# Redesigning a minibinder against archemetzincin

The target is a bacterial archemetzincin: MTPRVVEIVPLNISDKDLMSAIAAEITRIFPFQCRVGATERLPAELLDEKRGQYHATRILEHLAASDRTSFRVLGVTTLDIFTPILRYVFGEAMLEGRAALVSTYRLSTAPSGDDSPSNRSVFVSRVLKECIHELSHTFGLTHCDDPACVMAASLDMTHIDAKSTQLCYYCRIMLKDELNKN

The starting minibinder is: NEEQEEEFEEFKNGLIEVIKELMERKGVDEEKKKEIEELIRELEAVELVDYESSIRELIKLYDKAQKKLKYRIF

Structure prediction before any mutation:
């Protein structure tokens, strides 16, 4: 059986170092191979023009299209996203499904132009946490009560900054169980 | 405060509406329907006591419903 591969799909984003960092962290955390796919542009019809945001659910459906061979697809975009429940979200995923999505739009540390190494490091850290979080949902994990666990619910950047990319002990056991359901 | 109360109720109602819409659209067997309806009642009963913990309680109940529906999560 061929190895299960997680594909990162850059959507309207050209930050190659960020994509490499995401792939490395996925490979460190999960027992899967990871590759960065070709950069894509989101279809314009997915934009809600009044909000200036893309509907996260529709992006997930776009990513899950059957012509991909990867085991899981993680979309990463600079564009702002929303759900019907929240004015904005950092990401969304198909629970026990093929696709996850992260938006970097609201993860920056400062208003435009501040690219200091410290701000870049915080930004990358936030992106890694959200990527591991949303991808974990595709394996069947729900939210964790431990605020330091990557699976803790994060409704703002304070929540994201309080956690690591690590699954806590309980969530690691749950991941093993969910992956063994095959 | 009053702003937090409005945000809390709006969030709670949004979660409930998504769950209700999914049940109607996807169709669920009677056993699952009863379980999800109980989760909706639990959601309705959550009161704002502490904003952070009350929001997290709403999210936990939503997660349980989404696990039964096999749908989307944030």
């Amino acid at each position: 059986m061929t190895p299960r591969v997680v594909e990162i799909v850059p959507l309207n984003i050209s930050d190659k170092d960020l994509m490499s960092a995401i792939a490395a962290e996925i490979t460190r955390i999960f027992p899967f191979q990871c590759r960065v796919g070709a950069t894509e542009r989101l279809p314009a019809e997915l934009l809600d023009e009044k909000r200036g945001q893309y509907h996260a659910t529709r992006i997930l459906e776009h990513l899950a299209a059957s012509d991909r061979t990867s085991f899981r697809v993680l979309g990463v975009t600079t564009l702002d996203i929303f759900t019907p429940i929240l004015r904005y979200v950092f990401g969304e995923a198909m629970l026990e499904g093929r696709a996850a999505l992260v938006s970097t739009y609201r993860l920056s540390t400062a208003p435009s132009g501040d690219d200091s190494p410290s701000n870049r490091s915080v930004f990358v850290s936030r992106v890694l946490k959200e990527c591991i979080h949303e991808l974990s949902h595709t394996f069947g994990l729900t939210h964790c009560d431990d605020p330091a666990c990557v699976m803790a619910a994060s409704l703002d950047m304070t929540h994201i900054d309080a956690k690591s990319t690590q699954l806590c002990y309980y969530c690691r056991i749950m991941l093993k169980d969910e992956l063994n359901k095959n | 405060n009053e702003e937090q109360e409005e945000e809390f109720e709006e969030f709670k109602n949004g979660l409930i509406e998504v769950i209700k819409e999914l049940m109607e659209r996807k169709g669920v067997d009677e056993e699952k329907k009863k379980e999800i309806e109980e989760l909706i009642r639990e959601l309705e009963a959550v009161e704002l006591v502490d904003y952070e913990s009350s929001i997290r309680e709403l999210i936990k109940l939503y997660d349980k419903a989404q696990k039964k529906l096999k749908y989307r999560i944030f």

All structures here are computed, and every gain or loss in binding is a prediction rather than a measurement.

## 1. E7Q, E52Q, K67Y and Y71V

In the binder's third helix, Lys67 forms salt bridges with the target's Glu96 and Glu178, and Glu52 hydrogen-bonds to target His159. Tyr71, in the binder's tail, pairs backbones with target Leu95, while Glu7 makes no lasting contact.

The mutant brings a large predicted loss. Gln52 and Val71 preserve their bonds, but Tyr67 trades the salt bridges for a hydrogen bond to Glu178. Removing a positive charge beside acidic residues is the likeliest cost.

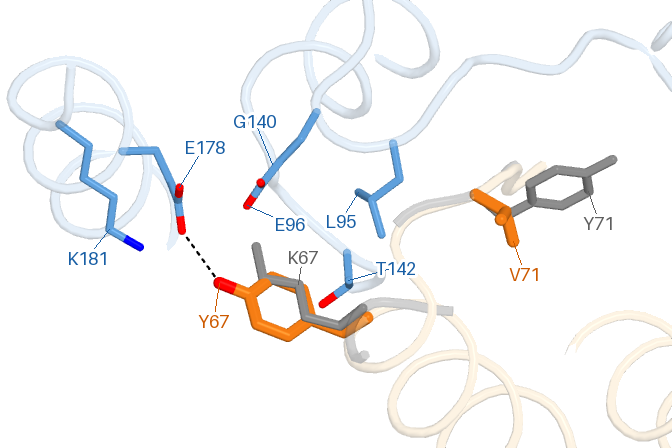
K67Y and Y71V near target Leu95, Glu96 and Glu178, with old side chains gray, new ones orange and target residues blue. Each close-up shows one of several predicted models, with close polar atoms joined by dashes; the description keeps to bonds found in a majority of the models.

## 2. E10Q, Q66L and K70A

Binder Glu10 and Gln66 only graze the target's Arg87 and Leu95, respectively. Lys70, in the tail, forms a salt bridge with target Glu96.

These changes are expected to hurt badly. Leu66 settles against Leu95, but Ala70 cannot pair with Glu96, and binder Phe74 loses a backbone bond to target His137. The missing charge may contribute, though it is not tested alone.

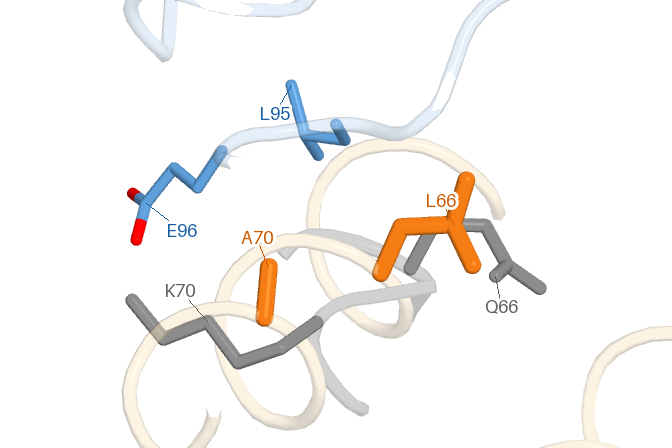
K70A and Q66L beside target Leu95 and Glu96.

## 3. V18N, E24K, E30D and I59L

Val18, in the binder's first helix, rests on target Ile85, and Ile59, in the third, fits against target His143, Ala153 and Leu155. Glu24 and Glu30 lie outside the interface.

The result is a predicted loss. Leu59 merely brushes Ala153, suggesting that isoleucine's branching fits this patch better. Asn18 still meets Ile85, but puts a polar group against a greasy one.

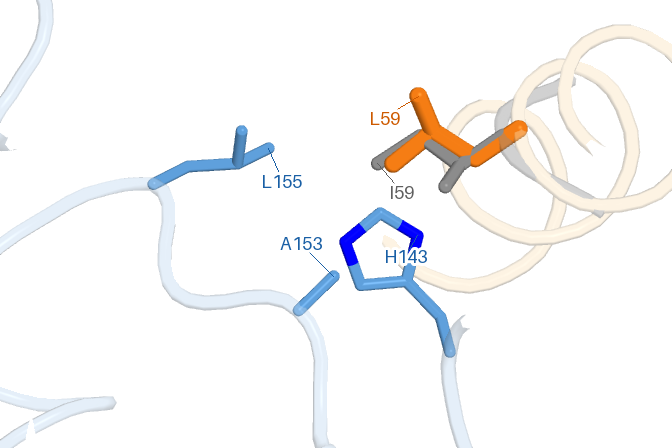
I59L with target His143, Ala153 and Leu155.

## 4. F11L, R56L, K70R and F74Y

Binder Phe11 covers target Ile85 and Leu86, Arg56 bonds to the backbone of target Ala153, and Lys70 pairs with target Glu96. The terminal Phe74 touches Leu86 and makes backbone hydrogen bonds to target His137 and His143.

This combination is expected to hurt. Arg70 keeps the salt bridge, but both new leucines hardly reach the target, and Tyr74 loses the histidine bonds. Thinner packing and a looser tail could both matter.

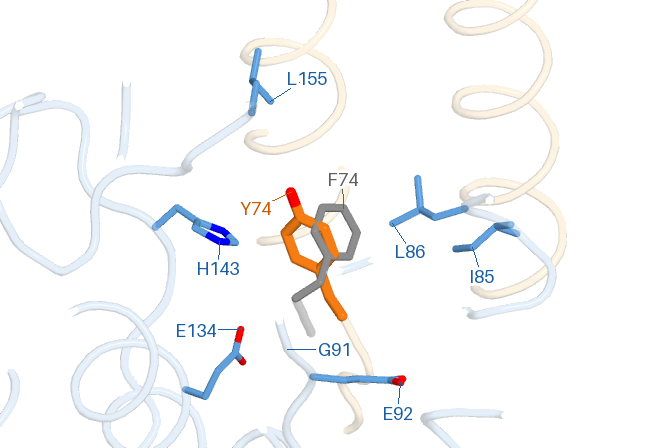
F74Y among target Ile85, Leu86, Glu134 and His143.

## 5. G14A, E24V, Y51L and I73L

Binder Gly14 skims target Ile85, while Glu24 and Tyr51 have no regular partner. In the tail, Ile73 pairs backbones with target Ala93 and nestles among Leu95, His137, Thr142 and His143.

A predicted gain makes this mutant the current lead, with all four changes carried forward. Ala14 now presses on Ile85, Leu73 keeps the old contacts except His143, and binder Phe74 adds a backbone bond to target His133. Alanine's helix-friendly methyl group and a better-seated tail are both plausible explanations.

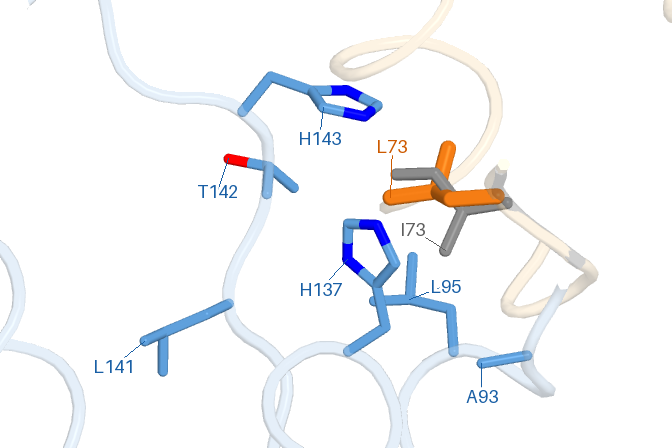
I73L with target Ala93, Leu95, His137, Thr142 and His143.

## 6. A14N, K60R, Y62F and F74E

The binder's Ala14, Tyr62 and Phe74 all lean on target Ile85, with Phe74 also covering Leu86. Binder Lys60 forms a salt bridge with target Asp145.

The predicted loss is large, and the mutant cannot be placed reliably on the target. Asn14 and Glu74 would bring polarity and charge to a hydrophobic patch, a more suspect move than the two conservative swaps.

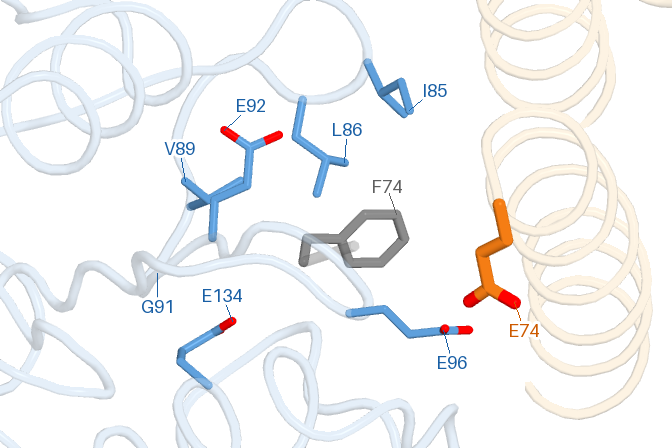
F74E laid onto the earlier design's pose, near target Ile85, Leu86 and Glu134.

## 7. R72F

Arg72, in the binder's tail, stretches across the target's Thr57, Leu60, Glu92, Ala93 and Met94 and forms a salt bridge with Glu61.

Predicted binding is about unchanged, and the current lead keeps arginine. Phe72 covers much the same surface without the salt bridge, so the charge appears dispensable when a broad side chain supplies the packing.

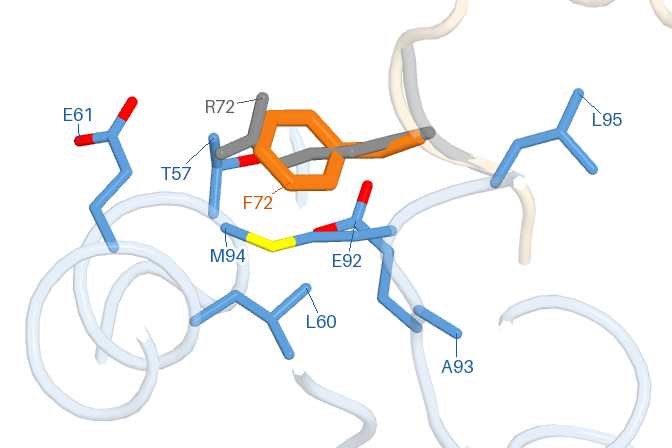
R72F against target Thr57, Leu60, Glu61, Glu92 and Met94.

## 8. Q4D, L15M and R56F

Leu15, in the binder's first helix, touches target Ile85. In the current lead, neither Gln4 nor Arg56 holds a consistent contact.

This trio is expected to help, and it joins the current lead. Phe56 spreads over target Ala153, Leu155 and His159, while Met15 stays on Ile85. Binder Ile55 also reaches Leu155, and binder Glu10 pairs with target Arg87. Covering a largely nonpolar surface with a ring probably contributes, although no mutant isolates it.

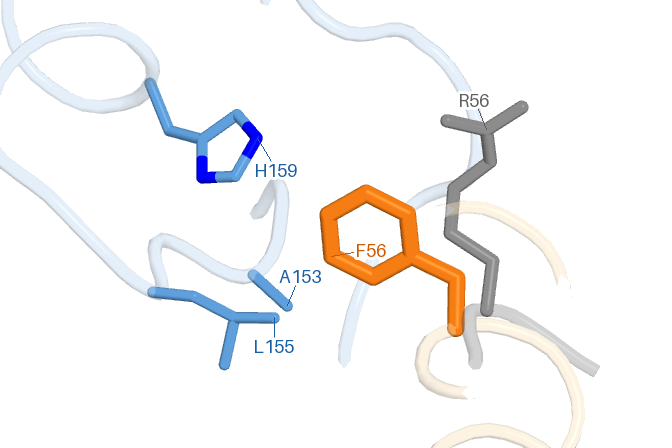
R56F facing target Ala153, Leu155 and His159.

## 9. K60Y, D63R and L73Q

Asp63, in the binder's third helix, sits against target Thr142 and hydrogen-bonds to both the backbone and side chain of His143. Binder Lys60 pairs with target Asp145, and Leu73 fills the pocket beside target Leu95 and His137.

A large predicted loss follows, with no trustworthy model of the complex. The changes remove a salt bridge, reverse a charge and make the pocket residue polar, and any of these could be responsible.

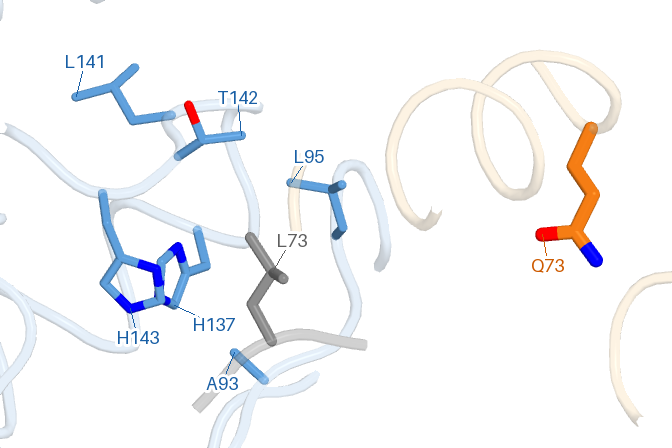
L73Q laid onto the earlier design's pose, among target Leu95, His137 and Thr142.

## 10. F11W, D63Q, K67N and L73Y

Binder Phe11 lies over target Ile85 and Leu86, Asp63 grips target His143, Lys67 pairs with target Glu96 and Glu178, and Leu73 occupies its pocket.

The set is expected to hurt severely, and the binder's position becomes uncertain. Two charges disappear while two side chains grow, so lost polar bonds and crowding are both candidates.

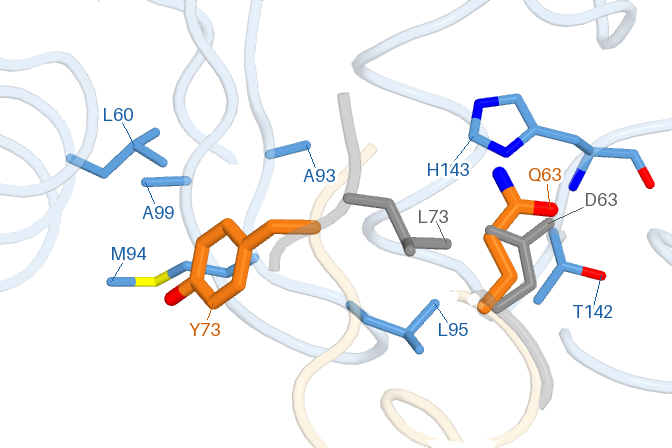
L73Y and D63Q laid onto the earlier design's pose, near target Leu95, Thr142 and His143.

## 11. F56Y, Y71H and R72K

Binder Phe56 covers target Ala153, Leu155 and His159. In the tail, Tyr71 pairs backbones with target Leu95, and Arg72 reaches target Glu61.

Together they give a predicted loss. Tyr56 hydrogen-bonds to Ala153 and His159 but leaves Leu155, Lys72 drops the salt bridge, and His71 keeps the backbone pairing. The Glu10 bridge to target Arg87 also goes. The new hydrogen bonds may not repay the cost of shedding water from a hydroxyl.

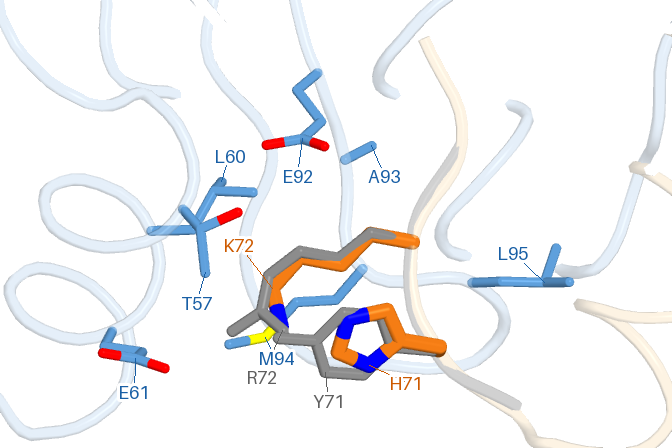
R72K and Y71H near target Thr57, Glu61, Glu92 and Leu95.

## 12. K60S, Y62A, K70W and L73V

Binder Lys60 and Lys70 pair with target Asp145 and Glu96, respectively. Tyr62 touches target Ile85, and Leu73 anchors the tail in its pocket.

The predicted loss is steep. Ser60 and Ala62 lose touch with the target, and Trp70 only grazes Leu95. Val73 retains just His137 and loses the backbone bond to Ala93. Valine may be too short here, but so much goes at once that blame cannot be assigned.

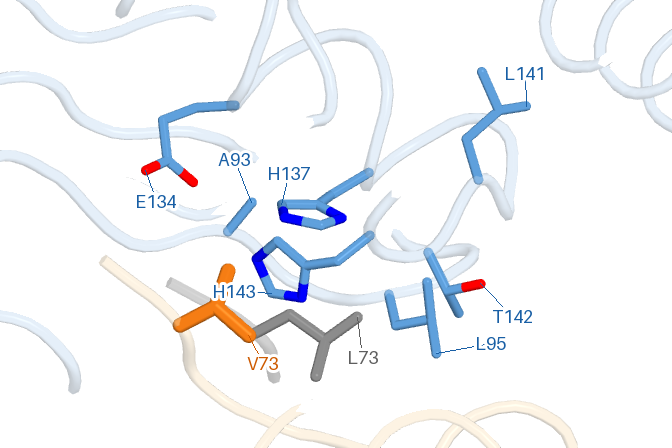
L73V with target Ala93, Leu95, His137 and Thr142.

## 13. D63H

This mutant alters only binder Asp63, which touches target Thr142 and hydrogen-bonds to His143.

It is expected to hurt greatly. His63 still touches His143 but without the hydrogen bonds. Binder Ile59 also comes away from target His143 and Ala153, and Lys67 from Glu96. The compact carboxylate seems to position this whole stretch of helix in a way the bulkier ring cannot.

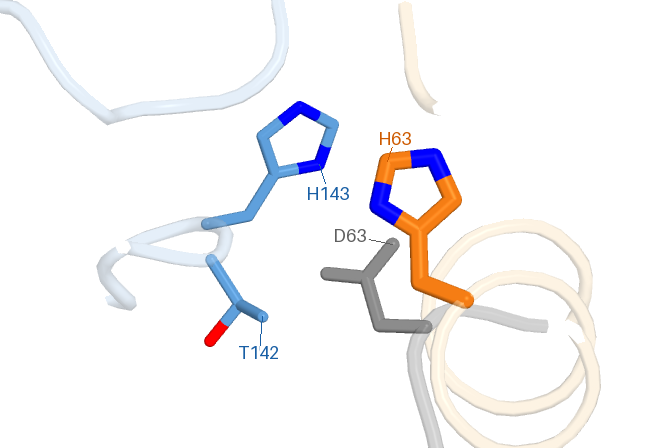
D63H beside target Thr142 and His143.

## 14. E52Q, D63L, Y71V and R72L

Binder Glu52 and Asp63 hydrogen-bond to target His159 and His143, respectively. Tyr71 pairs with the backbone of target Leu95, and Arg72 lies across target Thr57 and Leu60.

The outcome is a large predicted loss, without a dependable binding arrangement. Leucine's side chain cannot hydrogen-bond, so D63L is the chief suspect, given the previous mutant.

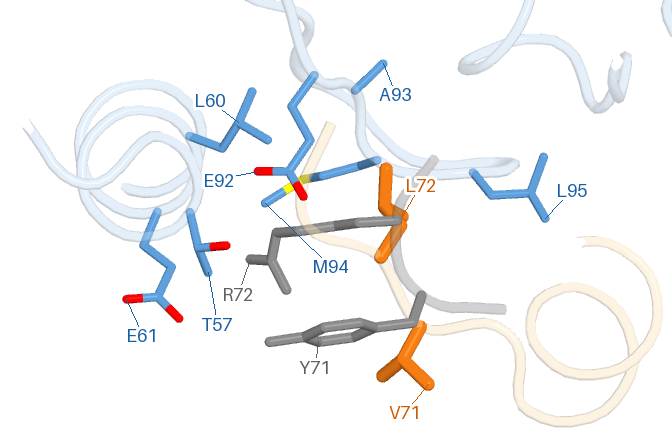
R72L and Y71V laid onto the earlier design's pose, near target Thr57, Leu60 and Leu95.

## 15. L73F

Binder Leu73 pairs backbones with target Ala93 and tucks its side chain between Leu95, His137 and Thr142.

This single change is expected to hurt sharply. Phe73 makes only glancing contact with Glu92, Ala93 and Leu95, the backbone pairing is gone, and binder Phe74 loses its bond to target His133. The ring is probably too big for the pocket and dislodges the tail.

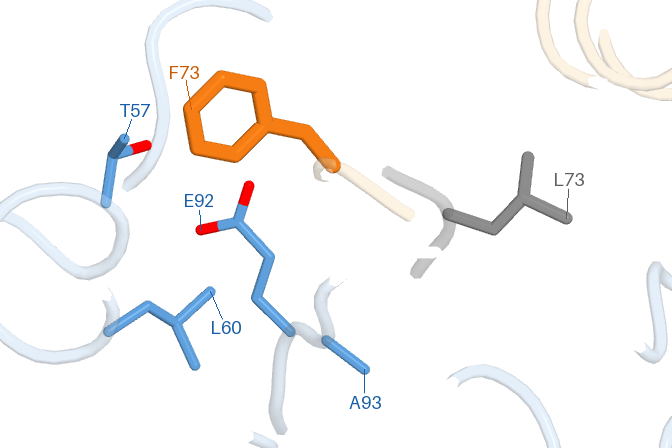
L73F, with the old binder laid onto the new pose, near target Thr57, Leu60, Glu92 and Ala93.

## 16. Y71G

Binder Tyr71 holds target Leu95 through a backbone hydrogen bond, with no regular contact from its ring.

The change brings a predicted gain and enters the current lead. Gly71 keeps the bond, binder Leu73 reaches target His143, and Val18 meets target Pro84, although the salt bridges from Glu10 and Lys70 disappear. Glycine's flexibility may let the tail settle better, a freedom that valine and histidine would not offer.

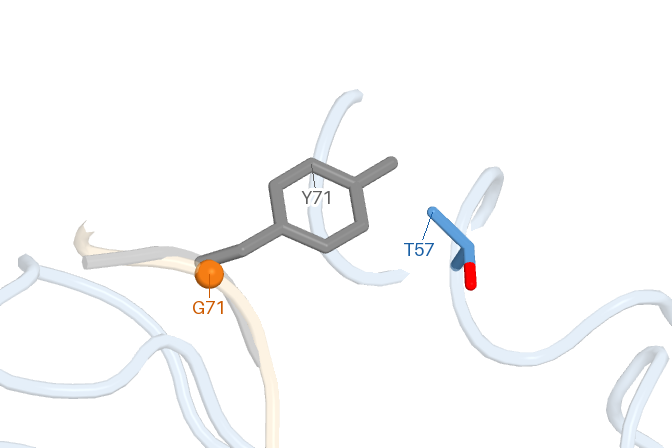
Y71G with target Thr57.

## 17. E52Q, F56S, R72Y and F74W

Binder Glu52 and Phe56 both contact target His159, with Phe56 also covering Ala153 and Leu155. Arg72 lies along target Thr57 and Leu60, and Phe74 rests on target Ile85 and Leu86.

Predicted binding holds about level, so the current lead stays. Gln52 and Ser56 give up their patch. However, Tyr72 hydrogen-bonds to target Glu61, and Trp74 touches Leu86, Val89, His143 and Leu155 while keeping its backbone bonds. Gains in the tail may offset losses on the helix.

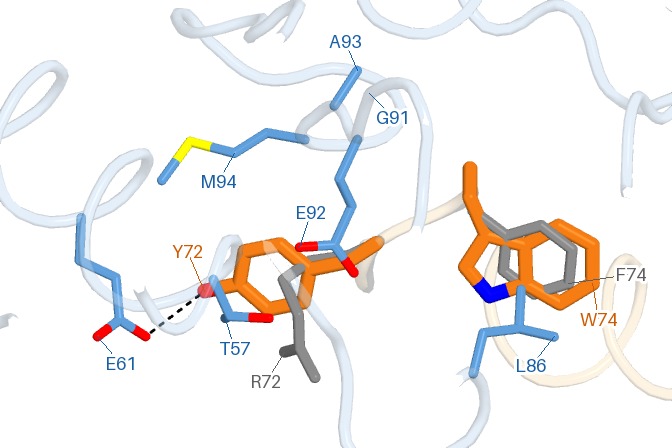
F74W and R72Y near target Thr57, Glu61, Leu86 and Glu92.

## 18. M15R, D63N and L73V

Binder Met15 touches target Ile85, Asp63 bonds to target His143, and Leu73 fills the pocket next to that histidine.

The predicted loss is large, and no convincing complex emerges. Asparagine keeps aspartate's shape without its charge, valine shortens the anchor, and arginine puts a charge by Ile85. Their separate effects are unknown.

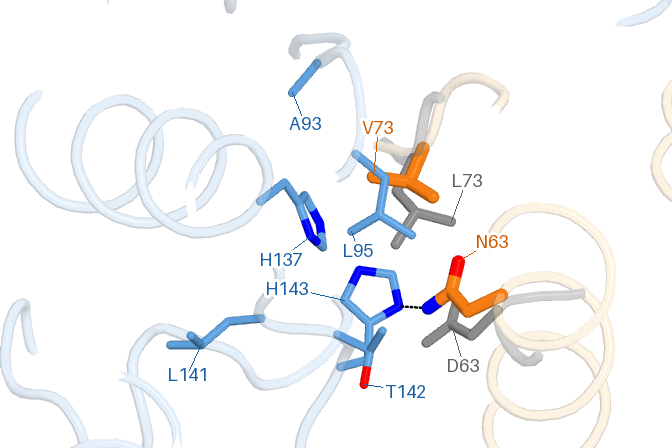
L73V and D63N laid onto the earlier design's pose, near target Leu95, His137, Thr142 and His143.

## What this target wants

The best design is mutant 16, which carries Q4D, G14A, L15M, E24V, Y51L, R56F, Y71G and I73L. Its interface is modelled with confidence, and it shows a large predicted gain over the start.

Its sequence is: NEEDEEEFEEFKNAMIEVIKELMVRKGVDEEKKKEIEELIRELEAVELVDLESSIFELIKLYDKAQKKLKGRLF

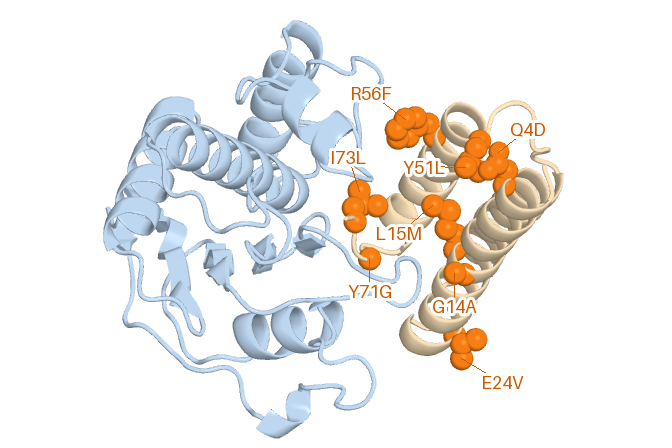
The final complex, with the target pale blue, the binder pale orange and side chains that differ from the start as orange spheres.

The predictions favor a binder tail whose backbone bonds to the target's Leu95, Ala93 and the histidines at 133, 137 and 143. In that tail, they favor glycine at 71, a long or aromatic side chain at 72, leucine in the pocket at 73, and phenylalanine, or perhaps tryptophan, at 74.

On the third helix, Asp63 facing target His143 is the clearest preference, since every mutant replacing it shows a large predicted loss. With less certainty, because these positions changed only alongside others, the predictions favor lysines at 60 and 67 opposite target Asp145 and Glu178, and Phe56 and Ile59 over the surface around target Ala153. The binder's Phe11, Ala14, Met15, Val18 and Tyr62 give target Ile85 a largely nonpolar cover.

The changes to avoid, by these predictions, are replacing Asp63, putting an aromatic ring at 73 and, more tentatively, shrinking that anchor, removing the helix's interface lysines or bringing polar groups against Ile85 and Leu86.